Scientist: This site on the Mycobacteriaceae pilus assembly protein HicB mixes exposed strand backbone, hydrophobic side chains and charges of both signs. How can a nanobody accommodate them all?

The target sequence is MPADSVLRMAENYTYRVQWSSSLNRYTAHCLEINGLLATAPTAQEALALAEKEVDKYLRENEEVFASEPPKALTEHNFSGRFMVRTSRALHAKLMTEATEQRVSFNQWVVQKLADQKPSLDW

The starting nanobody is DVQLVESGGGLVQPGGSLRLSCAASGFTISDYFMSWFRQAPGKEREFIGAIAGIGGNTYYAVSEKGRFTISRDNSKNTLYLQMNSLRPEDTAVYYCAANKRELIFKNGYGYDYWGQGTLVTVSS

The predicted pose of the binder on its target:
């Protein structure tokens, strides 16, 4: 394989870049590497720092990873389908709400799951 | 010649408050990203929060939001952690750490300097 086609794991990872009012800087964190947060005055600089430090972390801890670093999120095959088991009462409540909102049960459940925002200030 | 020394730990009753200090020597804390960590027995080291060098902006782990406050006094080259509404699960050894880069790593990887720790016990 040519060197320009060799995938660097850090470059293939998924980064979330956003403004942090608490830090008064842009932040970037890598979704595949838990707990890493880079900051910078611009989004581009924050992303560049995050990629660089993820790459450094992977190289310096190769022994810990046993040659199997975290798999990129884009390499996972997510079907979008999964089973949820719930109480009969909650199932009935959700069905009633979906009927009231005039949407499918699936659509209503998806909206309920999406309404709970994760913390972006990590 | 670089040293971080934590102090102010001790025994405190649930619901109480405690202020930890971290005296730095050999470098200027306002040039560094200063952080607090803790480690309870048998558990992994846990990030509490950090304070940036310029401007003194603070960042906290979500789990500690609202109870803990990080501050510093540049004239004394000292970092502080004010802990309120303490609970038994806050019992741990508390560490301060310094990183020159603008990088937070919650597992503590890559920090340049660490203190020796100060024990906080929350118990009746």
């Amino acid at each position: 394989m040519p060197a320009d086609s060799v995938l660097r794991m850090a470059e293939n990872y998924t980064y979330r870049v956003q403004w942090s009012s608490s830090l008064n800087r842009y932040t970037a964190h890598c979704l595949e590497i838990n707990g890493l947060l880079a900051t910078a005055p611009t989004a581009q600089e924050a992303l560049a720092l995050a990629e660089k430090e993820v790459d450094k972390y992977l190289r310096e801890n190769e022994e810990v990873f046993a040659s199997e670093p975290p798999k990129a999120l884009t390499e996972h095959n997510f079907s979008g389908r999964f089973m949820v088991r719930t109480s009969r009462a909650l199932h009935a409540k959700l069905m009633t709400e979906a009927t009231e909102q005039r949407v499918s049960f699936n659509q209503w459940v998806v909206q309920k799951l999406a309404d709970q925002k994760p913390s972006l200030d990590w | 010649d670089v040293q971080l020394v934590e102090s102010g730990g001790g025994l405190v009753q649930p619901g109480g408050s405690l202020r930890l200090s971290c005296a730095a020597s050999g470098f200027t804390i306002s040039d560094y990203f200063m952080s607090w960590f803790r480690q309870a027995p048998g558990k992994e080291r846990e990030f509490i929060g950090a304070i940036a060098g310029i401007g003194g902006n603070t960042y906290y782990a979500v789990s500690e939001k609202g109870r803990f406050t990080i501050s510093r006094d540049n004239s004394k080259n000292t970092l502080y952690l004010q802990m309120n509404s303490l609970r038994p699960e806050d019992t741990a050894v508390y560490y301060c750490a310094a990183n020159k880069r603008e990088l937070i790593f919650k597992n503590g990887y890559g920090y340049d300097y660490w203190g020796q720790g100060t024990l906080v016990t929350v118990s009746s």

Colleague: Every structure and binding effect here is inferred by computation, not measured. With residues numbered sequentially along each chain, the binder's CDR3 residues Glu102, Ile104 and Lys106 pair backbone to backbone with target Thr39, Leu37 and Gly35. Nearby side chains reach the target helix bearing Glu53 and Tyr57, while CDR2 meets target Ser22 and Leu23.

Scientist: Can you tell me whether p.Phe105Trp in CDR3 improves or worsens binding?

Colleague: It greatly improves predicted binding. Both rings lie against target Ile33, Gly35, Leu36 and Tyr57, so the larger indole may simply fill this mostly hydrophobic patch better. This candidate becomes the parent sequence.

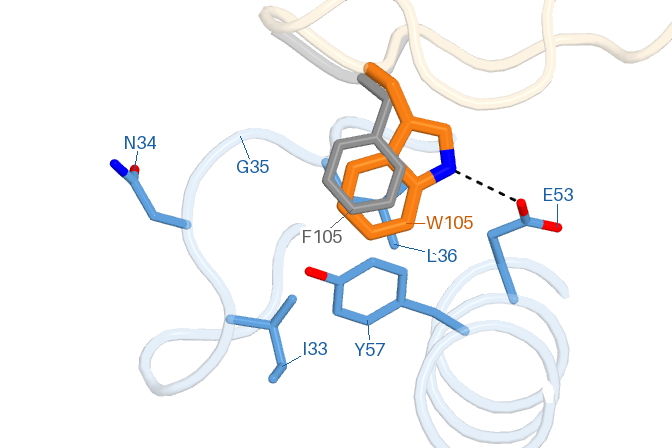
The p.Phe105Trp site, with the old side chain gray, the new one orange, and target residues including Ile33, Leu36 and Tyr57 blue. In every panel, a dashed line is a polar contact in that particular model; only those that persist from model to model count as bonds in the text.

Scientist: Does p.Asn57Met + p.Glu102Tyr + p.Trp105Met + p.Lys106Asn reduce binding?

Colleague: Yes, predicted binding falls sharply. In the parent sequence, CDR2's Asn57 hydrogen-bonds to target Ser22, and Glu102 forms a salt bridge with target Arg25. Removing those groups and the indole could all hurt, but the candidate has no reliable bound model to inspect.

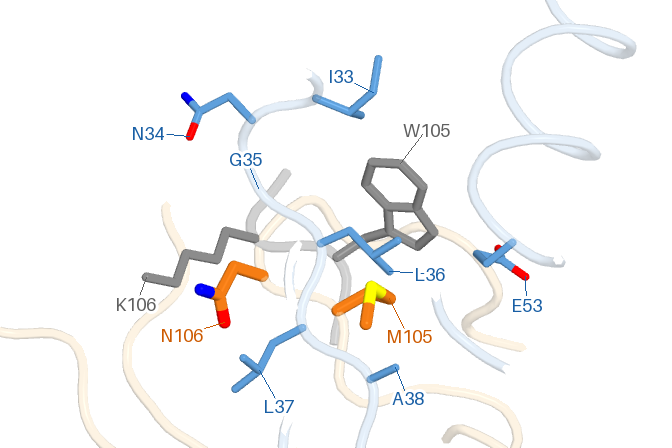
Mutations p.Trp105Met + p.Lys106Asn laid onto the parent sequence's pose, near target Ile33, Gly35 and Leu36.

Scientist: Does p.Glu102Leu + p.Leu103Val + p.Trp105Tyr + p.Gly108Pro, all in CDR3, cost us anything?

Colleague: Yes, much of the predicted binding is lost, and the binder's placement becomes uncertain. The acid and indole disappear again, and Leu103, which touches target Leu36 and Glu53, is shortened. Gly108 has no stable contact, though proline might constrain the loop. No single mutation can be blamed.

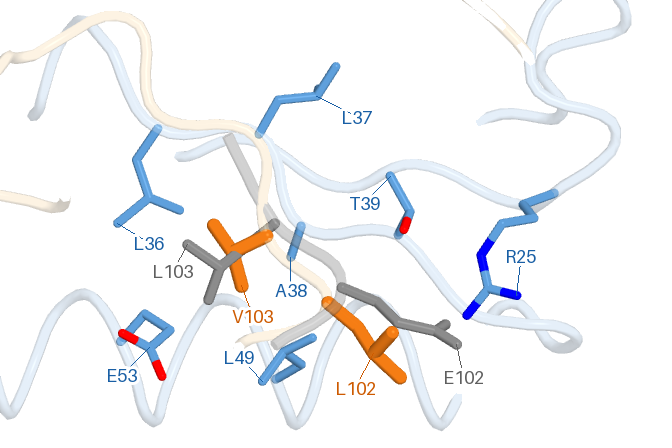
Mutations p.Glu102Leu + p.Leu103Val near target Arg25, Leu36 and Thr39.

Scientist: With p.Glu102His + p.Leu103Trp, would the binder hold on more firmly?

Colleague: No, it is expected to hold far less firmly. Histidine offers target Arg25 no negative charge, and tryptophan may crowd the space between strand and helix. Without a trustworthy complex, both explanations are tentative.

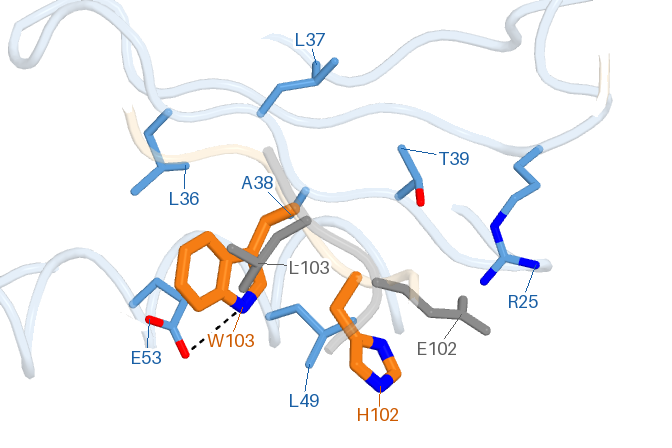
Mutations p.Glu102His + p.Leu103Trp near target Arg25, Leu36 and Glu53.

Scientist: Weaker or stronger: the binder with p.Glu102Lys alone?

Colleague: Far weaker in the prediction, with no dependable binding geometry. Lysine could in principle keep the backbone pairing with target Thr39, but it puts a positive charge beside target Arg25. Attraction probably becomes repulsion.

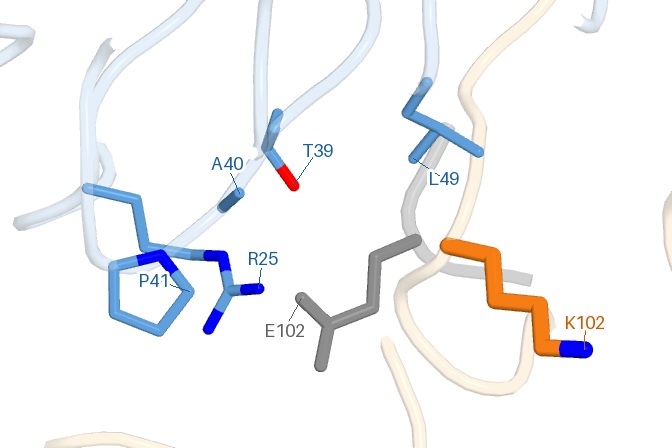
Mutation p.Glu102Lys beside target Arg25 and Thr39.

Scientist: Does p.Trp105Tyr by itself improve or worsen binding?

Colleague: It worsens predicted binding greatly, leaving the new contacts unresolved. Aromatic character alone seems insufficient. Tyrosine is smaller than tryptophan and may bring a hydroxyl against target Ile33 and Leu36. The parent sequence keeps Trp105.

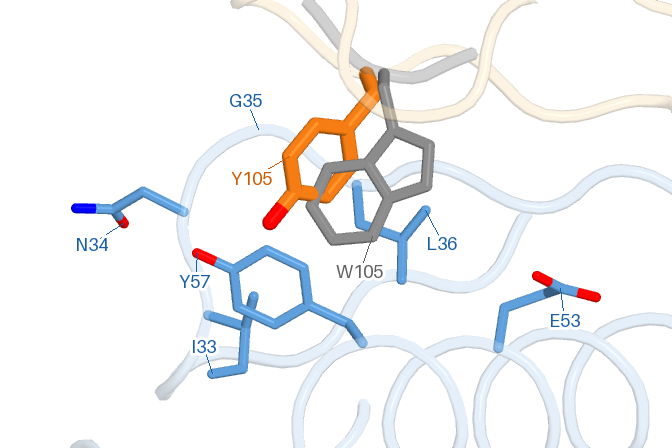
Mutation p.Trp105Tyr among target Ile33, Leu36 and Tyr57.

Scientist: Does p.Thr58Val + p.Tyr109Asn reduce binding?

Colleague: Yes, the computed reduction is large. In CDR3, Tyr109 rests on target Tyr57 and hydrogen-bonds to target Glu60 and Asn61, whereas asparagine makes no lasting contact. CDR2 position 58 only grazes the target either way, so the change at 109 is the likelier cause.

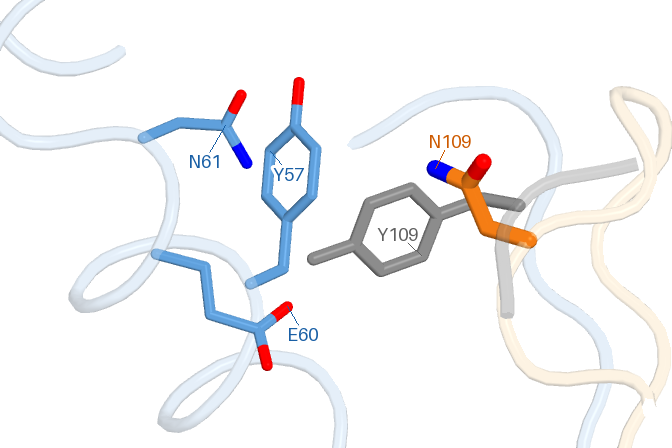
Mutation p.Tyr109Asn beside target Tyr57, Glu60 and Asn61.

Scientist: Is there any cost to p.Ile104Val + p.Tyr109Phe?

Colleague: Yes, a large loss of predicted binding. Val104 keeps the backbone bond to target Leu37 but no longer nestles against that residue, touching target Trp122 instead. Phe109 lies along target Lys56, Tyr57 and Glu60 without tyrosine's hydrogen bonds. This pair cannot tell us which change matters more.

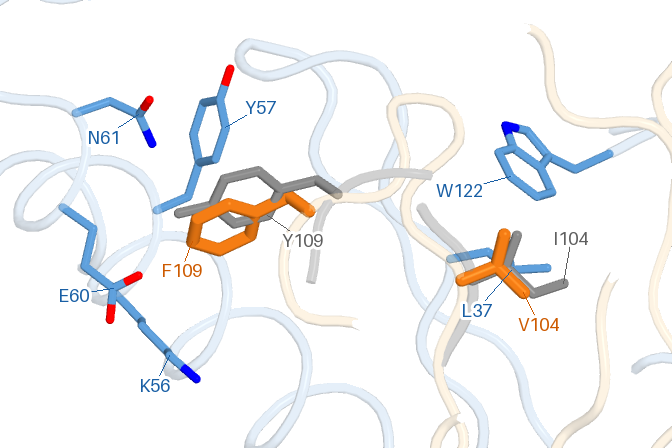
Mutations p.Ile104Val + p.Tyr109Phe with target Leu37, Tyr57, Glu60 and Trp122.

Scientist: Would p.Ile54Val + p.Glu102Gly + p.Ile104Leu + p.Trp105Tyr give a firmer hold?

Colleague: No, the modelled hold is far weaker, and no convincing arrangement emerges. CDR2's Ile54 has no regular target partner to lose. However, glycine removes the salt bridge, leucine reshapes the side chain on target Leu37, and p.Trp105Tyr is already unfavorable alone.

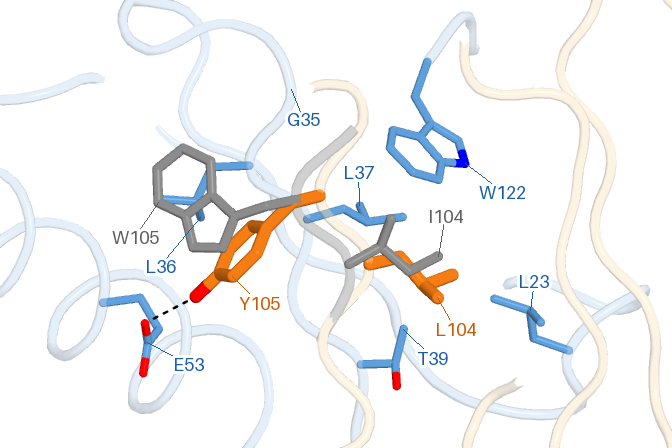
Mutations p.Ile104Leu + p.Trp105Tyr near target Gly35, Leu36 and Leu37.

Scientist: Weaker or stronger with p.Asn57Ser + p.Leu103Val?

Colleague: Stronger, by prediction. Ser57 preserves the hydrogen bond to target Ser22's backbone and the contact with target Leu23. Val103 trades target Leu36 for Ala38 and Leu49 while still touching Glu53, so its compact, branched shape may suit this spot, though neither mutation is isolated. Binder Trp105 now hydrogen-bonds to target Glu53 and leaves Gly35, and binder Tyr109 loses its bond to target Asn61. This becomes the parent sequence.

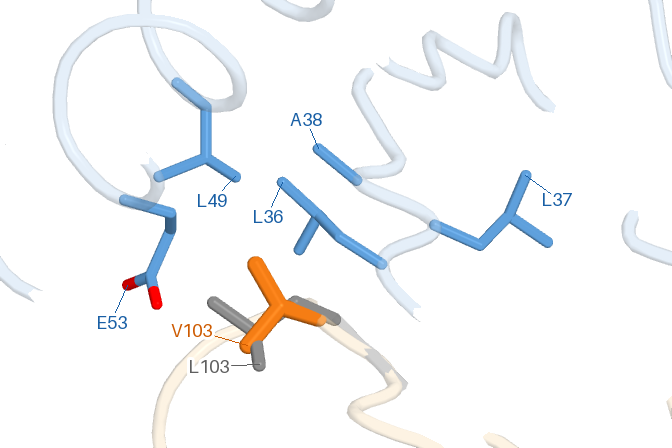
Mutation p.Leu103Val among target Leu36, Ala38, Leu49 and Glu53.

Scientist: Can you tell me whether p.Tyr109Ser helps or harms binding?

Colleague: It harms predicted binding greatly. Serine loses both the contact with target Tyr57 and the hydrogen bond to target Glu60. It has a hydroxyl, but is presumably too short to reach the helix.

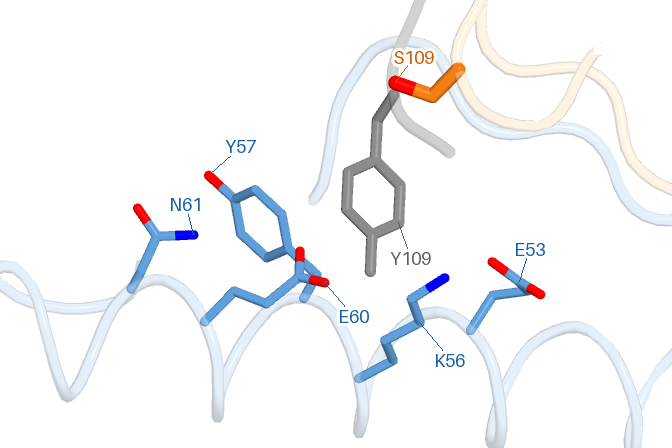
Mutation p.Tyr109Ser near target Tyr57 and Glu60.

Scientist: Does p.Arg101Tyr + p.Ile104Val + p.Trp105Met + p.Asn107Ile in CDR3 reduce binding?

Colleague: Yes, a steep drop is predicted. The candidate gives up Arg101's salt bridge to target Glu53 and the indole that bonds to the same acid, and it shortens Ile104. Asn107 only brushes target Tyr57 beforehand. The new complex is too uncertain to interpret.

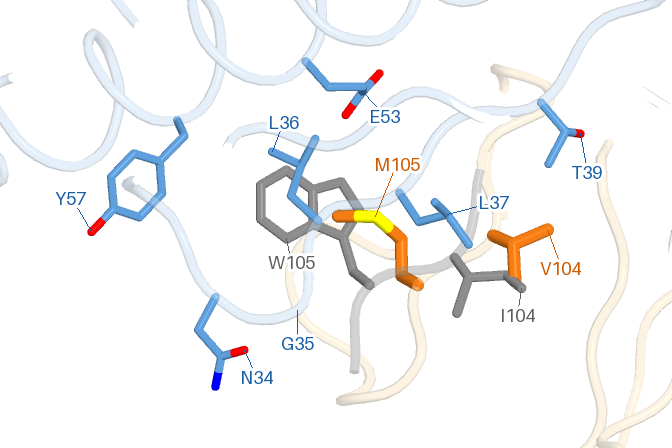
Mutations p.Ile104Val + p.Trp105Met near target Leu36, Leu37, Glu53 and Tyr57.

Scientist: Does p.Val103Trp + p.Tyr109Trp cost us binding?

Colleague: Yes, heavily, according to the prediction. Trp103 touches target Leu36 and Leu49 and hydrogen-bonds to target Glu53, while Trp105 loses its own bond to that acid, suggesting competition. Trp109 covers target Lys56, Tyr57 and Glu60 but lacks tyrosine's hydrogen bond. Either bulky ring might fit poorly.

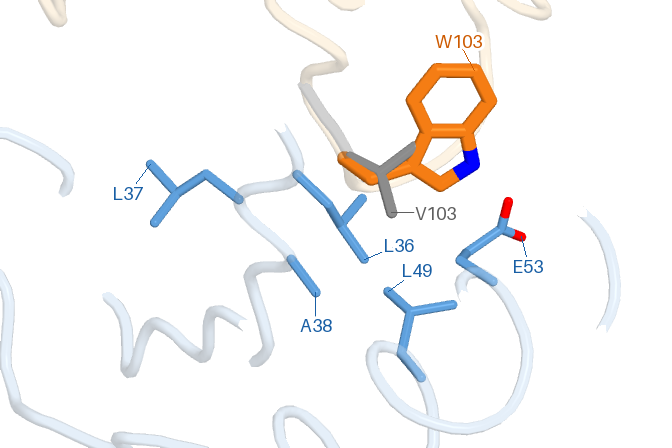
Mutation p.Val103Trp among target Leu36, Leu49 and Glu53.

Scientist: Would the binder grip more firmly with p.Ile54Glu + p.Arg101His + p.Ile104Val + p.Asn107Leu?

Colleague: No, its predicted grip is far weaker, and it cannot be placed reliably. Binder Ile54 and Asn107 only skim the target. The likelier causes are mostly neutral histidine forfeiting the salt bridge to target Glu53, and valine covering less of target Leu37.

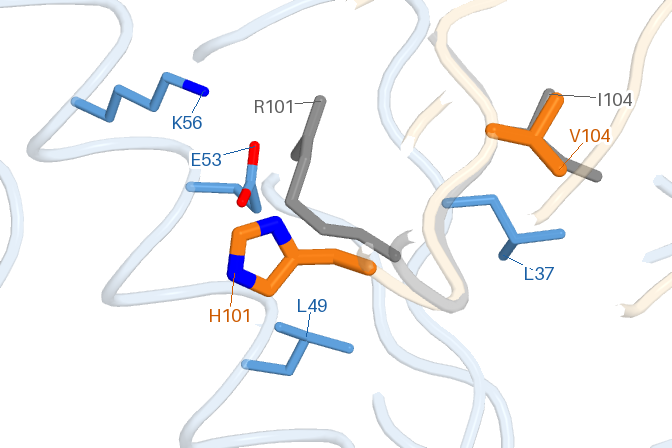
Mutations p.Arg101His + p.Ile104Val near target Leu37, Glu53 and Lys56.

Scientist: Weaker or stronger: p.Ile54Gln + p.Ser57Gln + p.Tyr59Val + p.Tyr109Phe?

Colleague: Stronger in the prediction, so all are carried forward. In CDR2, Gln54 has no persistent contact, Gln57 exchanges a hydrogen bond for contact along target Ser22, Leu23 and Asn24, and Val59 keeps target Leu23 but loses Leu37. Phe109 again lies along target Lys56, Tyr57 and Glu60. These contacts don't clearly explain the gain. Still, the hydroxyl at 109 appears dispensable here, which casts suspicion on p.Ile104Val in its earlier pairing with p.Tyr109Phe.

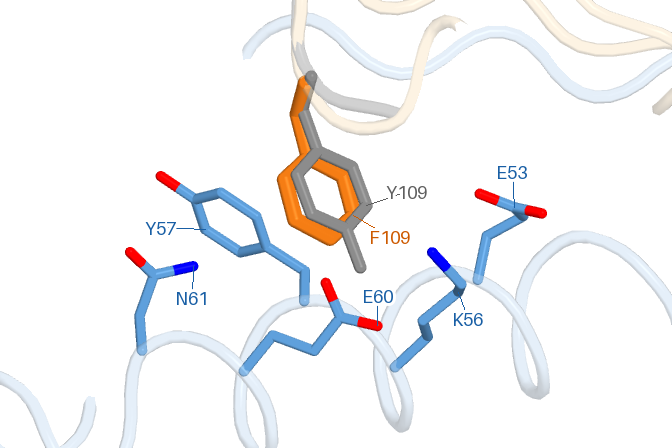
Mutation p.Tyr109Phe beside target Lys56, Tyr57 and Glu60.

Scientist: Which candidate is best overall?

Colleague: That one, with far better predicted binding than the start. It carries p.Ile54Gln + p.Asn57Gln + p.Tyr59Val + p.Leu103Val + p.Phe105Trp + p.Tyr109Phe.

Its sequence is DVQLVESGGGLVQPGGSLRLSCAASGFTISDYFMSWFRQAPGKEREFIGAIAGQGGQTVYAVSEKGRFTISRDNSKNTLYLQMNSLRPEDTAVYYCAANKREVIWKNGFGYDYWGQGTLVTVSS

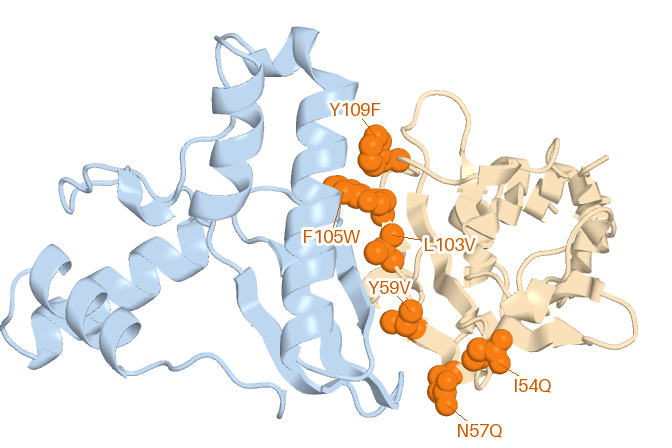
The whole final complex, with the target pale blue, the binder pale orange, and side chains that differ from the start as orange spheres.

Scientist: What does this target want from a binder?

Colleague: The predictions favor a CDR3 whose backbone pairs with target Gly35, Leu37 and Thr39. Single mutations give the clearest side-chain preferences: tryptophan at binder position 105 over phenylalanine or tyrosine, glutamate at 102 over lysine opposite target Arg25, and tyrosine at 109 over serine against the helix. Phenylalanine also serves at 109 in the best candidate.

Combined mutations suggest, less firmly, keeping binder Arg101 opposite target Glu53, isoleucine at 104 over target Leu37, and a modest aliphatic residue such as valine at 103. CDR2 appears more permissive around target Leu23. The predictions argue against reversing the charge at 102, shrinking 105 or putting small polar residues at 109, and more tentatively against tryptophan at 103 or valine at 104.